Mutating a nanobody against SH3 domain-binding glutamic acid-rich-like protein

The target is SH3 domain-binding glutamic acid-rich-like protein, with the sequence: MVIRVFIASSSGFVAIKKKQQDVVRFLEANKIEFEEVDITMSEEQRQWMYKNVPPEKKPAQGNPLPPQIFNGDRYCGDYDSFFESKESNTVFSFLGLKPRLTSKVGKSYLILV

The binder is a nanobody (VHH) that starts as: EVQLVESGGGLVQPGGSLRLSCAASGFTISDYVMSWVRQAPGKGLEWIGRIYRFGVTDYNPSLKSLVTISRDNSKNTLYLQMNSLRAEDTATYYCARGRKGIHRAGVEALAYWGQGTTVTVSS

Computed backbone of the complex, before any changes:
């Protein structure tokens, strides 16, 4: 399963752009593998996102806004949920990833050789 | 028309330093994960390190103290600074780009490669 972050690259809304960047920066800083899915470039992916955000997480009017975070097809949450998971130190559980119960030795997993 | 052109290779003495350049065209380097990889004669590919879109760097632990990856976004150019070079650092050095929106580890995630620049470390 691969973490997928749905984004809109051409959003005119500064707040949305900042939220998308905050998610990407965090994932990069923690060396978490992920893919960006740009809904500006694919109507199919936009409709998939709209369909797969749970009804209780959809706004009262309009469509869910990026960023939206999935693990494969499993919904993880929106920016607010992501932010809360960072504040409560539960972000790996939020993403459906194994906790980083790291020793200094375990952090060497980045090397492919 | 994605192109990556490495330069700055050559002969260097043991203990020396060298900075390699990778000029990119057809895309903006800060939109992608960029990597350096090397291949010693008769050996397989060895990942050196990468720079992520927002500037975080990540290195092969065995090389971490010897190399620094940087970029100049205004020149669309990636750099590899190498210090304290040894004979075993003799290799062809490649820069490589990932696919758009793909933030995955490993050489297998690299879609576009340069032709390489050769570094020879010899007395």
């Amino acid at each position: 399963m691969v973490i997928r972050v749905f984004i809109a690259s051409s959003s005119g809304f500064v707040a949305i752009k900042k939220k998308q960047q905050d998610v990407v920066r965090f994932l990069e800083a923690n060396k978490i593998e992920f893919e960006e899915v740009d809904i500006t470039m694919s109507e199919e992916q936009r409709q998939w996102m709209y369909k797969n955000v749970p009804p209780e997480k959809k706004p009262a009017q309009g469509n869910p806004l990026p960023p939206q975070i999935f693990n494969g097809d499993r919904y993880c949450g929106d920016y607010d949920s992501f932010f809360e998971s960072k504040e409560s130190n539960t972000v790996f559980s939020f993403l459906g990833l194994k906790p980083r119960l790291t020793s200094k030795v375990g952090k060497s997993y980045l090397i492919l050789v | 028309e994605v192109q990556l052109v490495e330069s700055g290779g050559g002969l260097v003495q043991p203990g020396g330093s060298l900075r390699l350049s990778c000029a990119a065209s057809g895309f903006t380097i800060s939109d992608y994960v960029m990597s350096w990889v090397r291949q010693a004669p008769g050996k397989g590919l060895e990942w050196i390190g990468r720079i992520y879109r927002f500037g975080v760097t990540d290195y092969n632990p065995s090389l971490k103290s010897l190399v620094t990856i940087s970029r100049d976004n205004s020149k669309n150019t990636l750099y590899l600074q190498m210090n304290s070079l040894r004979a075993e650092d003799t290799a062809t050095y490649y820069c490589a780009r990932g696919r758009k929106g793909i933030h995955r580890a490993g050489v297998e995630a690299l879609a576009y490669w340069g032709q390489g620049t050769t570094v020879t470390v010899s007395s």

Residues are numbered sequentially along each chain, not by an antibody scheme. All structures and effects on binding described here are computed, not measured.

The site on the target runs from a helix bearing Gln21, Val24, Arg25 and Glu28, through a loop from Lys31 to Phe34, into a strand bearing Glu35 and Glu36. The binder's CDR2 meets the helix with Tyr52, Arg53 and Phe54, while CDR3 follows the loop and strand from Gly101 to Ala105. Framework Trp47 rests against Ile111 in the target's C-terminal tail. Each round mutates the parent sequence, meaning the best design so far, and is compared with it.

Round 1 introduces Y52R in CDR2, and the variant ranks far worse. In the parent sequence, Tyr52 lies against target Glu28. Arginine could in principle pair with that glutamate, but the variant has no reliable predicted binding mode. A nearby opposite charge is evidently not enough to make a mutation useful.

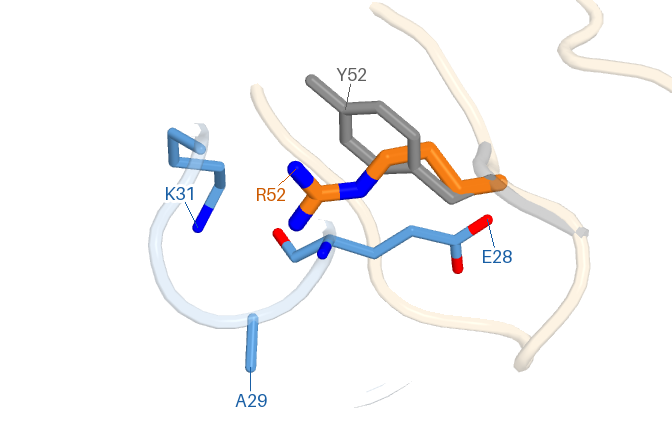
Y52R overlaid on the parent pose, with the old side chain in gray, the new one in orange and target Glu28, Ala29 and Lys31 in blue. Each close-up shows one of several predicted models, with close polar atoms joined by dashes; the description keeps to bonds found in a majority of the models.

Round 2 tries F54W, also in CDR2, which is predicted to be very harmful. Binder Phe54 sits against Gln21, Val24 and Arg25 of the target helix, and its backbone hydrogen bonds to target Glu28. With tryptophan, the nanobody cannot be placed with confidence. The larger double ring may not fit a surface that accommodates phenylalanine.

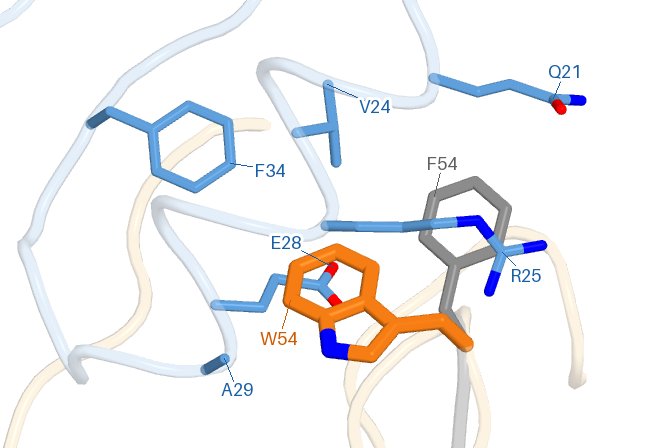
F54W overlaid on the parent pose, beside target Gln21, Val24, Arg25 and Glu28.

In round 3, the CDR3 mutation G101V is expected to reduce affinity sharply. Binder Gly101 shares a backbone-to-backbone hydrogen bond with target Glu36, whereas the valine variant yields no dependable complex. Glycine allows a close approach and unusual backbone angles, and a branched side chain could obstruct either.

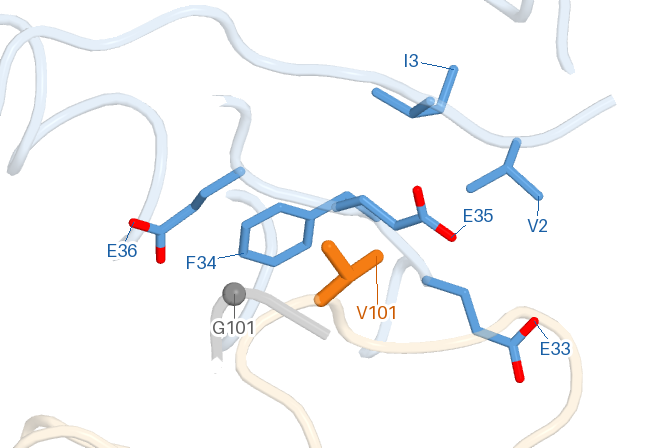
G101V overlaid on the parent pose, near target Phe34, Glu35 and Glu36.

Round 4 makes R53N in CDR2, which underperforms badly in silico. Binder Arg53 forms a salt bridge with target Glu36 and a backbone hydrogen bond to target Glu28. The asparagine variant's placement is uncertain, so the contacts cannot tell us whether the harm comes from removing arginine or from adding a short polar side chain.

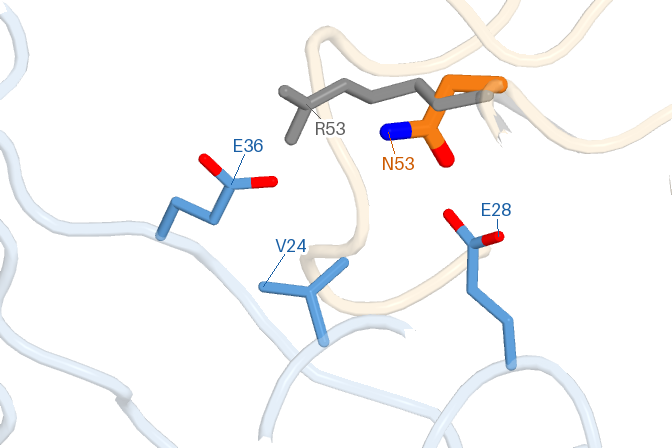
R53N overlaid on the parent pose, with target Val24, Glu28 and Glu36.

Round 5 tests Y52F, which ranks about the same as the parent sequence. Phenylalanine leans on target Glu28 just as tyrosine does, suggesting that the hydroxyl contributes little. With nothing gained, the starting design remains the parent sequence.

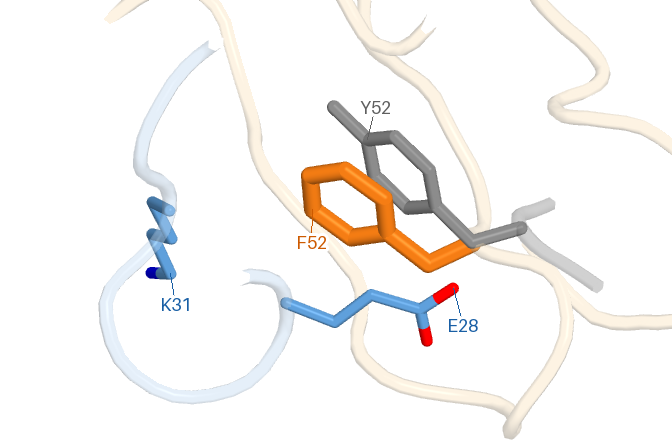
Y52F beside target Glu28 and Lys31.

Round 6 combines H103R and R104S in CDR3, giving what is expected to be a much weaker binder. In the parent sequence, His103 lies against target Phe34, pairs with its backbone and hydrogen bonds to target Glu36. Binder Arg104 contacts target Glu33 and forms a salt bridge with target Glu35. The double mutant has no trustworthy pose, and since two well-connected residues change together, neither can be blamed alone.

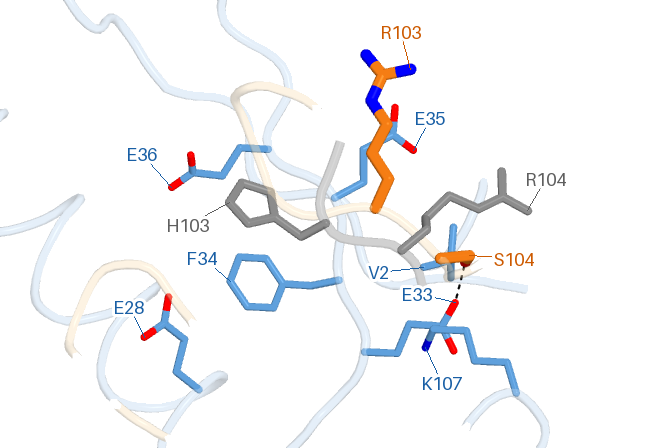
H103R and R104S with target Glu28, Glu33, Phe34, Glu35 and Glu36.

Round 7 pairs Y52L in CDR2 with V107I in CDR3, and the result ranks better. Leu52 keeps the contact with target Glu28 using a smaller, nonaromatic side chain. Where binder Val107 only grazes target Leu112, isoleucine, one carbon larger, settles against target Ile111. Framework Asn60 and Pro61 also gain contacts with target Tyr109. Closer packing against the tail is a plausible benefit, although this round cannot divide the credit. Both mutations enter the parent sequence.

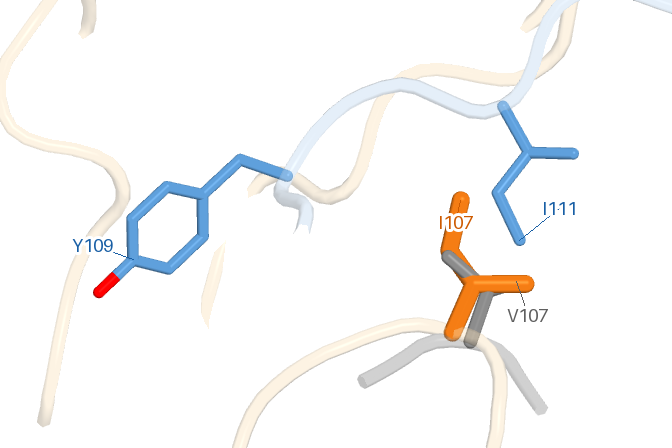
V107I, with the previous binder overlaid on the new pose, beside target Tyr109 and Ile111.

In round 8, R104Y is expected to enhance affinity. In the current parent sequence, Arg104 touches target Glu33 but no longer shows its earlier salt bridge. Tyrosine spreads across target Val2, Glu33, Phe34 and Glu35, and hydrogen bonds to the last of these. A broad ring with a polar tip seems well suited to glutamates, which offer carbon atoms for packing as well as charged ends. Tyr104 is carried forward.

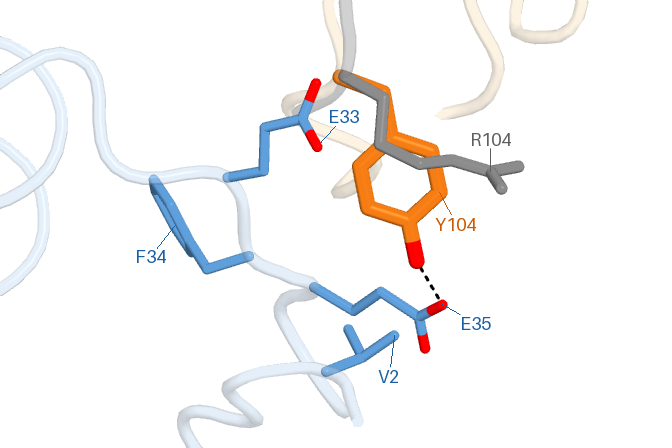
R104Y with target Val2, Glu33, Phe34 and Glu35.

Round 9 makes H103K, which ranks far worse. Binder His103 now hydrogen bonds to target Glu28 and Glu36, fits against target Phe34 and Glu36, and retains its backbone pairing. No convincing complex emerges with lysine. A compact ring with two nitrogens can link two acidic groups in a defined geometry, which a flexible chain probably cannot reproduce despite its positive charge.

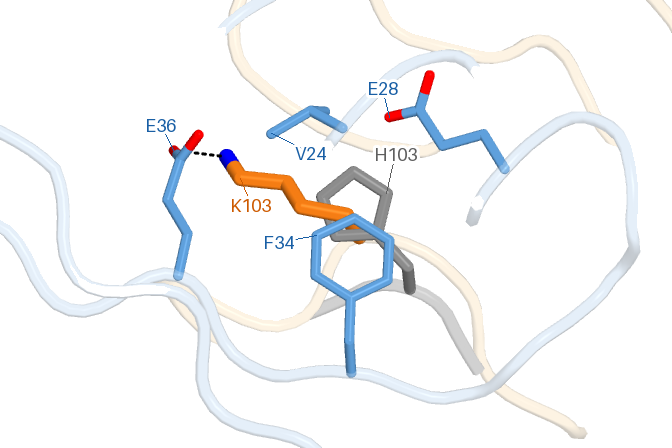
H103K among target Val24, Glu28, Phe34 and Glu36.

Round 10 tries L52H, and the mutation is predicted to be harmful. Histidine still contacts target Glu28. Nearby, binder Asp58 gains a salt bridge with target Lys31 and binder His103 gains packing against target Glu28, while binder Thr57 loses a backbone hydrogen bond to that lysine. The polar ring may shift CDR2 unfavorably, but these mixed changes do not clearly explain the result.

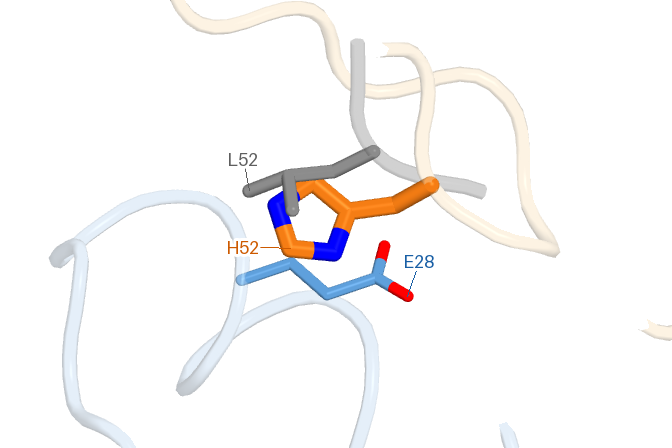
L52H beside target Glu28.

With L52F in round 11, the variant underperforms in silico. Phenylalanine reaches target Lys31 as well as Glu28, but binder His103 loses its packing against target Glu36. The ring's extra reach appears to come at a cost to CDR3.

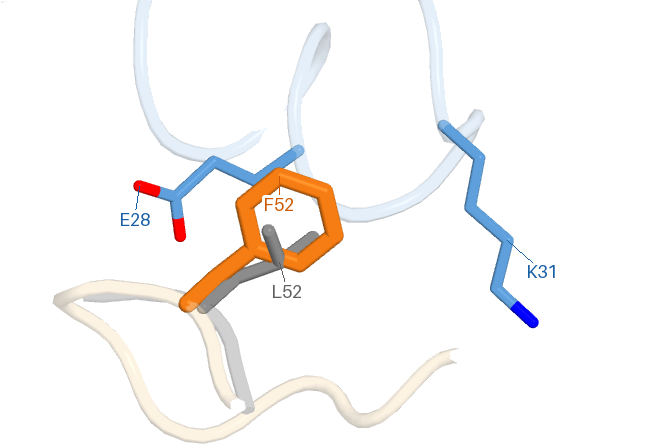
L52F beside target Glu28 and Lys31.

Round 12 restores the original residue with L52Y, and it ranks worse. Tyrosine keeps the contact with target Glu28, but the backbone hydrogen bond between binder Ala105 and target Glu33 disappears. This reversion isolates one mutation from round 7 and shows that, in the present background, leucine has a predicted advantage of its own. Leu52 stays.

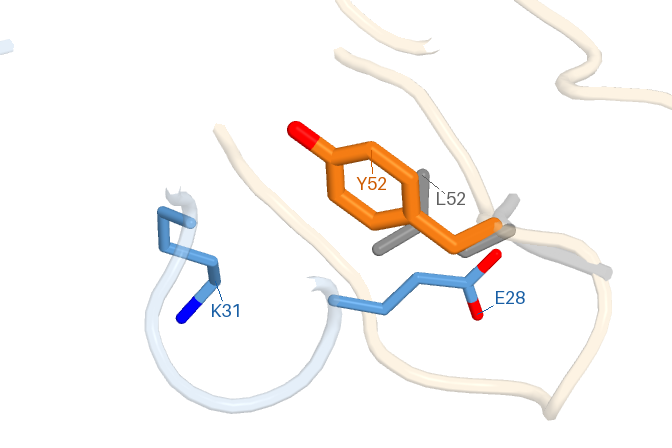
L52Y beside target Glu28 and Lys31.

Round 13 introduces R53L, which is expected to make a much stronger binder. Leucine preserves the backbone hydrogen bond to target Glu28 and gives up the salt bridge with target Glu36. No new contact accounts for the gain. One possibility is that a less flexible, nonpolar side chain steadies CDR2, while the salt bridge does little to repay the cost of stripping water from two charges. Losing that bridge is therefore unlikely to explain R53N by itself. Leu53 joins the parent sequence.

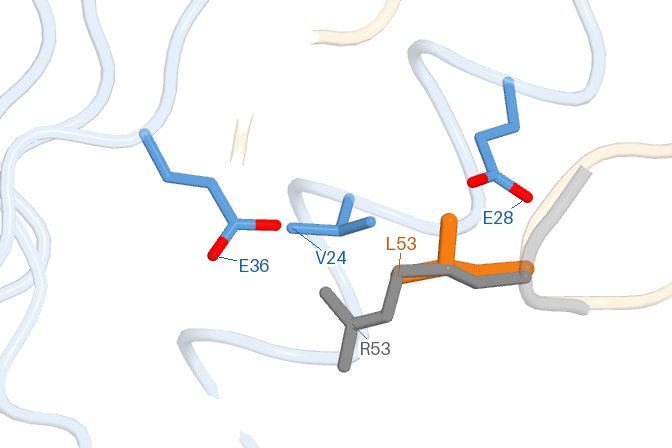
R53L with target Val24, Glu28 and Glu36.

In round 14, Y104D is predicted to be very harmful. It removes the ring that covers target Val2 and Glu33 through Glu35, and the nanobody no longer finds a well-defined position. Aspartate offers little packing surface and is probably repelled by the neighboring target glutamates.

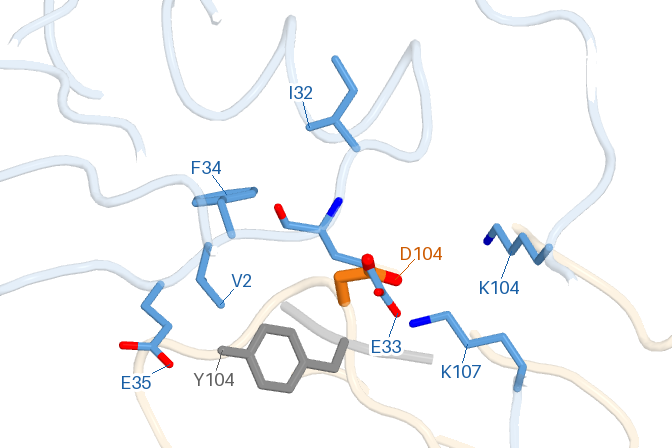
Y104D overlaid on the parent pose, near target Val2, Glu33, Phe34 and Glu35.

Round 15 applies L52F again, now next to binder Leu53, and it ranks far worse. Position 52 still meets target Glu28, but binder Tyr104 loses its contact with target Val2 and both its packing and its hydrogen bond with target Glu35. As in round 11, the losses appear in CDR3, suggesting that the two loops fit the target interdependently. The larger penalty shows how a mutation's effect can depend on its background.

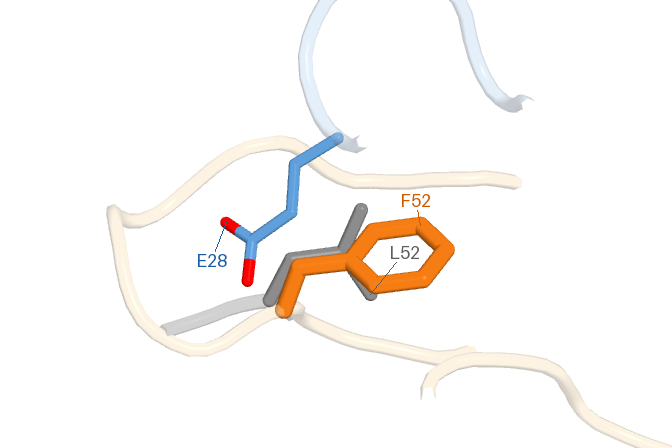
L52F beside target Glu28.

Round 16 tests L53D, which is expected to reduce affinity greatly. Binder Leu53 holds target Glu28 through its backbone, a bond aspartate could also make, yet this variant cannot be reliably positioned. Repulsion from target Glu28 and Glu36 is a likely factor. Since neutral asparagine also fares poorly, short polar side chains may be unsuitable here regardless of charge.

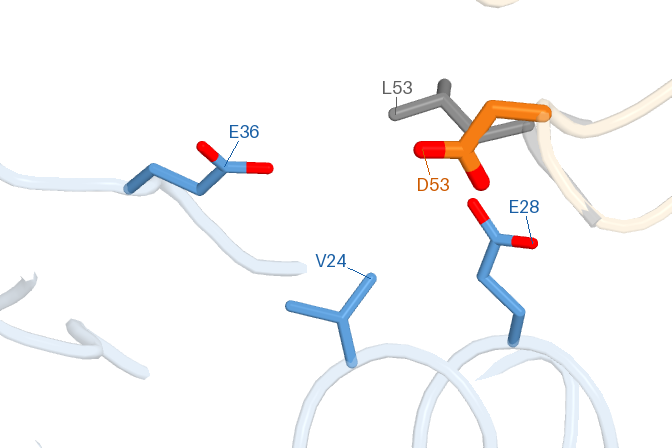
L53D overlaid on the parent pose, with target Val24, Glu28 and Glu36.

The mutation in round 17 is I107Q, and it underperforms by a wide margin in silico. Binder Ile107 makes a hydrophobic contact with target Ile111, and with glutamine the arrangement of the complex becomes uncertain. A polar amide is presumably a poor partner for this nonpolar part of the tail.

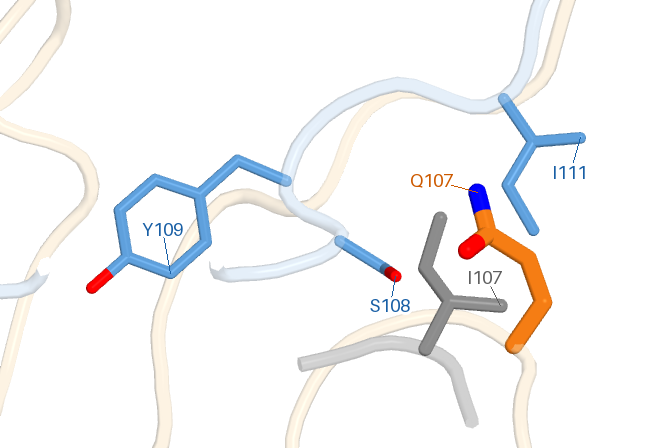
I107Q overlaid on the parent pose, beside target Ser108, Tyr109 and Ile111.

Round 18 brings F54I and H103W together, and the pair ranks far worse. One mutation removes the ring lying on target Gln21, Val24 and Arg25, and the other enlarges the ring linking target Glu28 and Glu36. The resulting pose is too doubtful to interpret. Lost packing or crowding could be responsible, and neither mutation is tested alone.

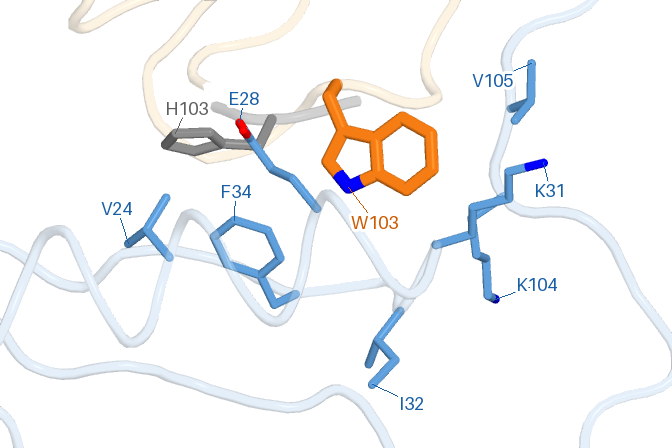
H103W with target Val24, Glu28, Lys31 and Phe34.

Round 19 makes G106N in CDR3, and the variant is expected to be a much weaker binder. Gly106 only brushes target Ser108, and asparagine makes no lasting contact with the target. So small a change in contacts does not explain the outcome, though glycine may permit a turn that positions the adjacent binder residues. The parent sequence is retained.

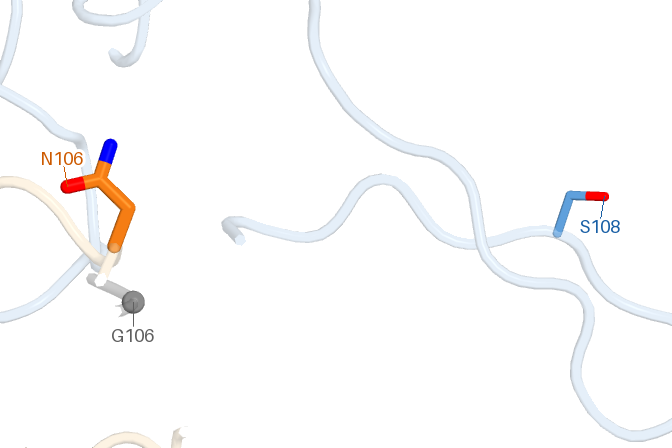
G106N near target Ser108.

The best design is the one from round 13, which carries Y52L, R53L, R104Y and V107I and ranks far better than the start: EVQLVESGGGLVQPGGSLRLSCAASGFTISDYVMSWVRQAPGKGLEWIGRILLFGVTDYNPSLKSLVTISRDNSKNTLYLQMNSLRAEDTATYYCARGRKGIHYAGIEALAYWGQGTTVTVSS

Its interface is predicted with confidence and includes framework contacts along the target's tail. Binder Leu45 and Trp47 pair backbone to backbone with target Ile111 and Tyr109, respectively, and binder Glu46 rests on target Leu110. Binder Trp47, Asn60 and Pro61 gather around target Tyr109. In CDR2, Asp58 contacts target Lys31 and forms a salt bridge with target Lys104.

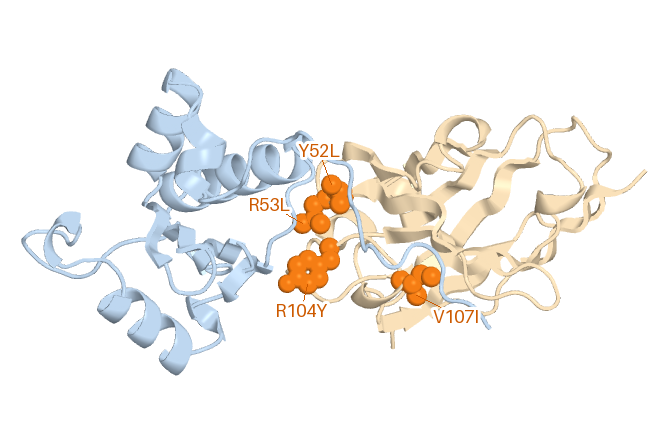
The whole final complex, with the target in pale blue, the binder in pale orange and the side chains that differ from the start as orange spheres.

Against this target, the predictions favor close packing and well-placed hydrogen bonds over simple charge matching. At the target helix, they favor a binder with phenylalanine at 54 and leucines at 52 and 53, with the CDR2 backbone bonding to target Glu28. Along the acidic loop and strand, they favor binder His103, which links two glutamates, and binder Tyr104, which both packs and hydrogen bonds. At the tail, they favor a nonpolar side chain such as isoleucine at binder position 107, alongside the framework contacts. They also favor keeping the binder's glycines at 101 and 106.

The binder changes they disfavor are rings or arginine at 52, short polar side chains at 53, tryptophan at 54, lysine at 103, aspartate at 104 and glutamine at 107. Although the site is rich in glutamates, the predictions prefer uncharged side chains at both 53 and 104 to the arginines they replace.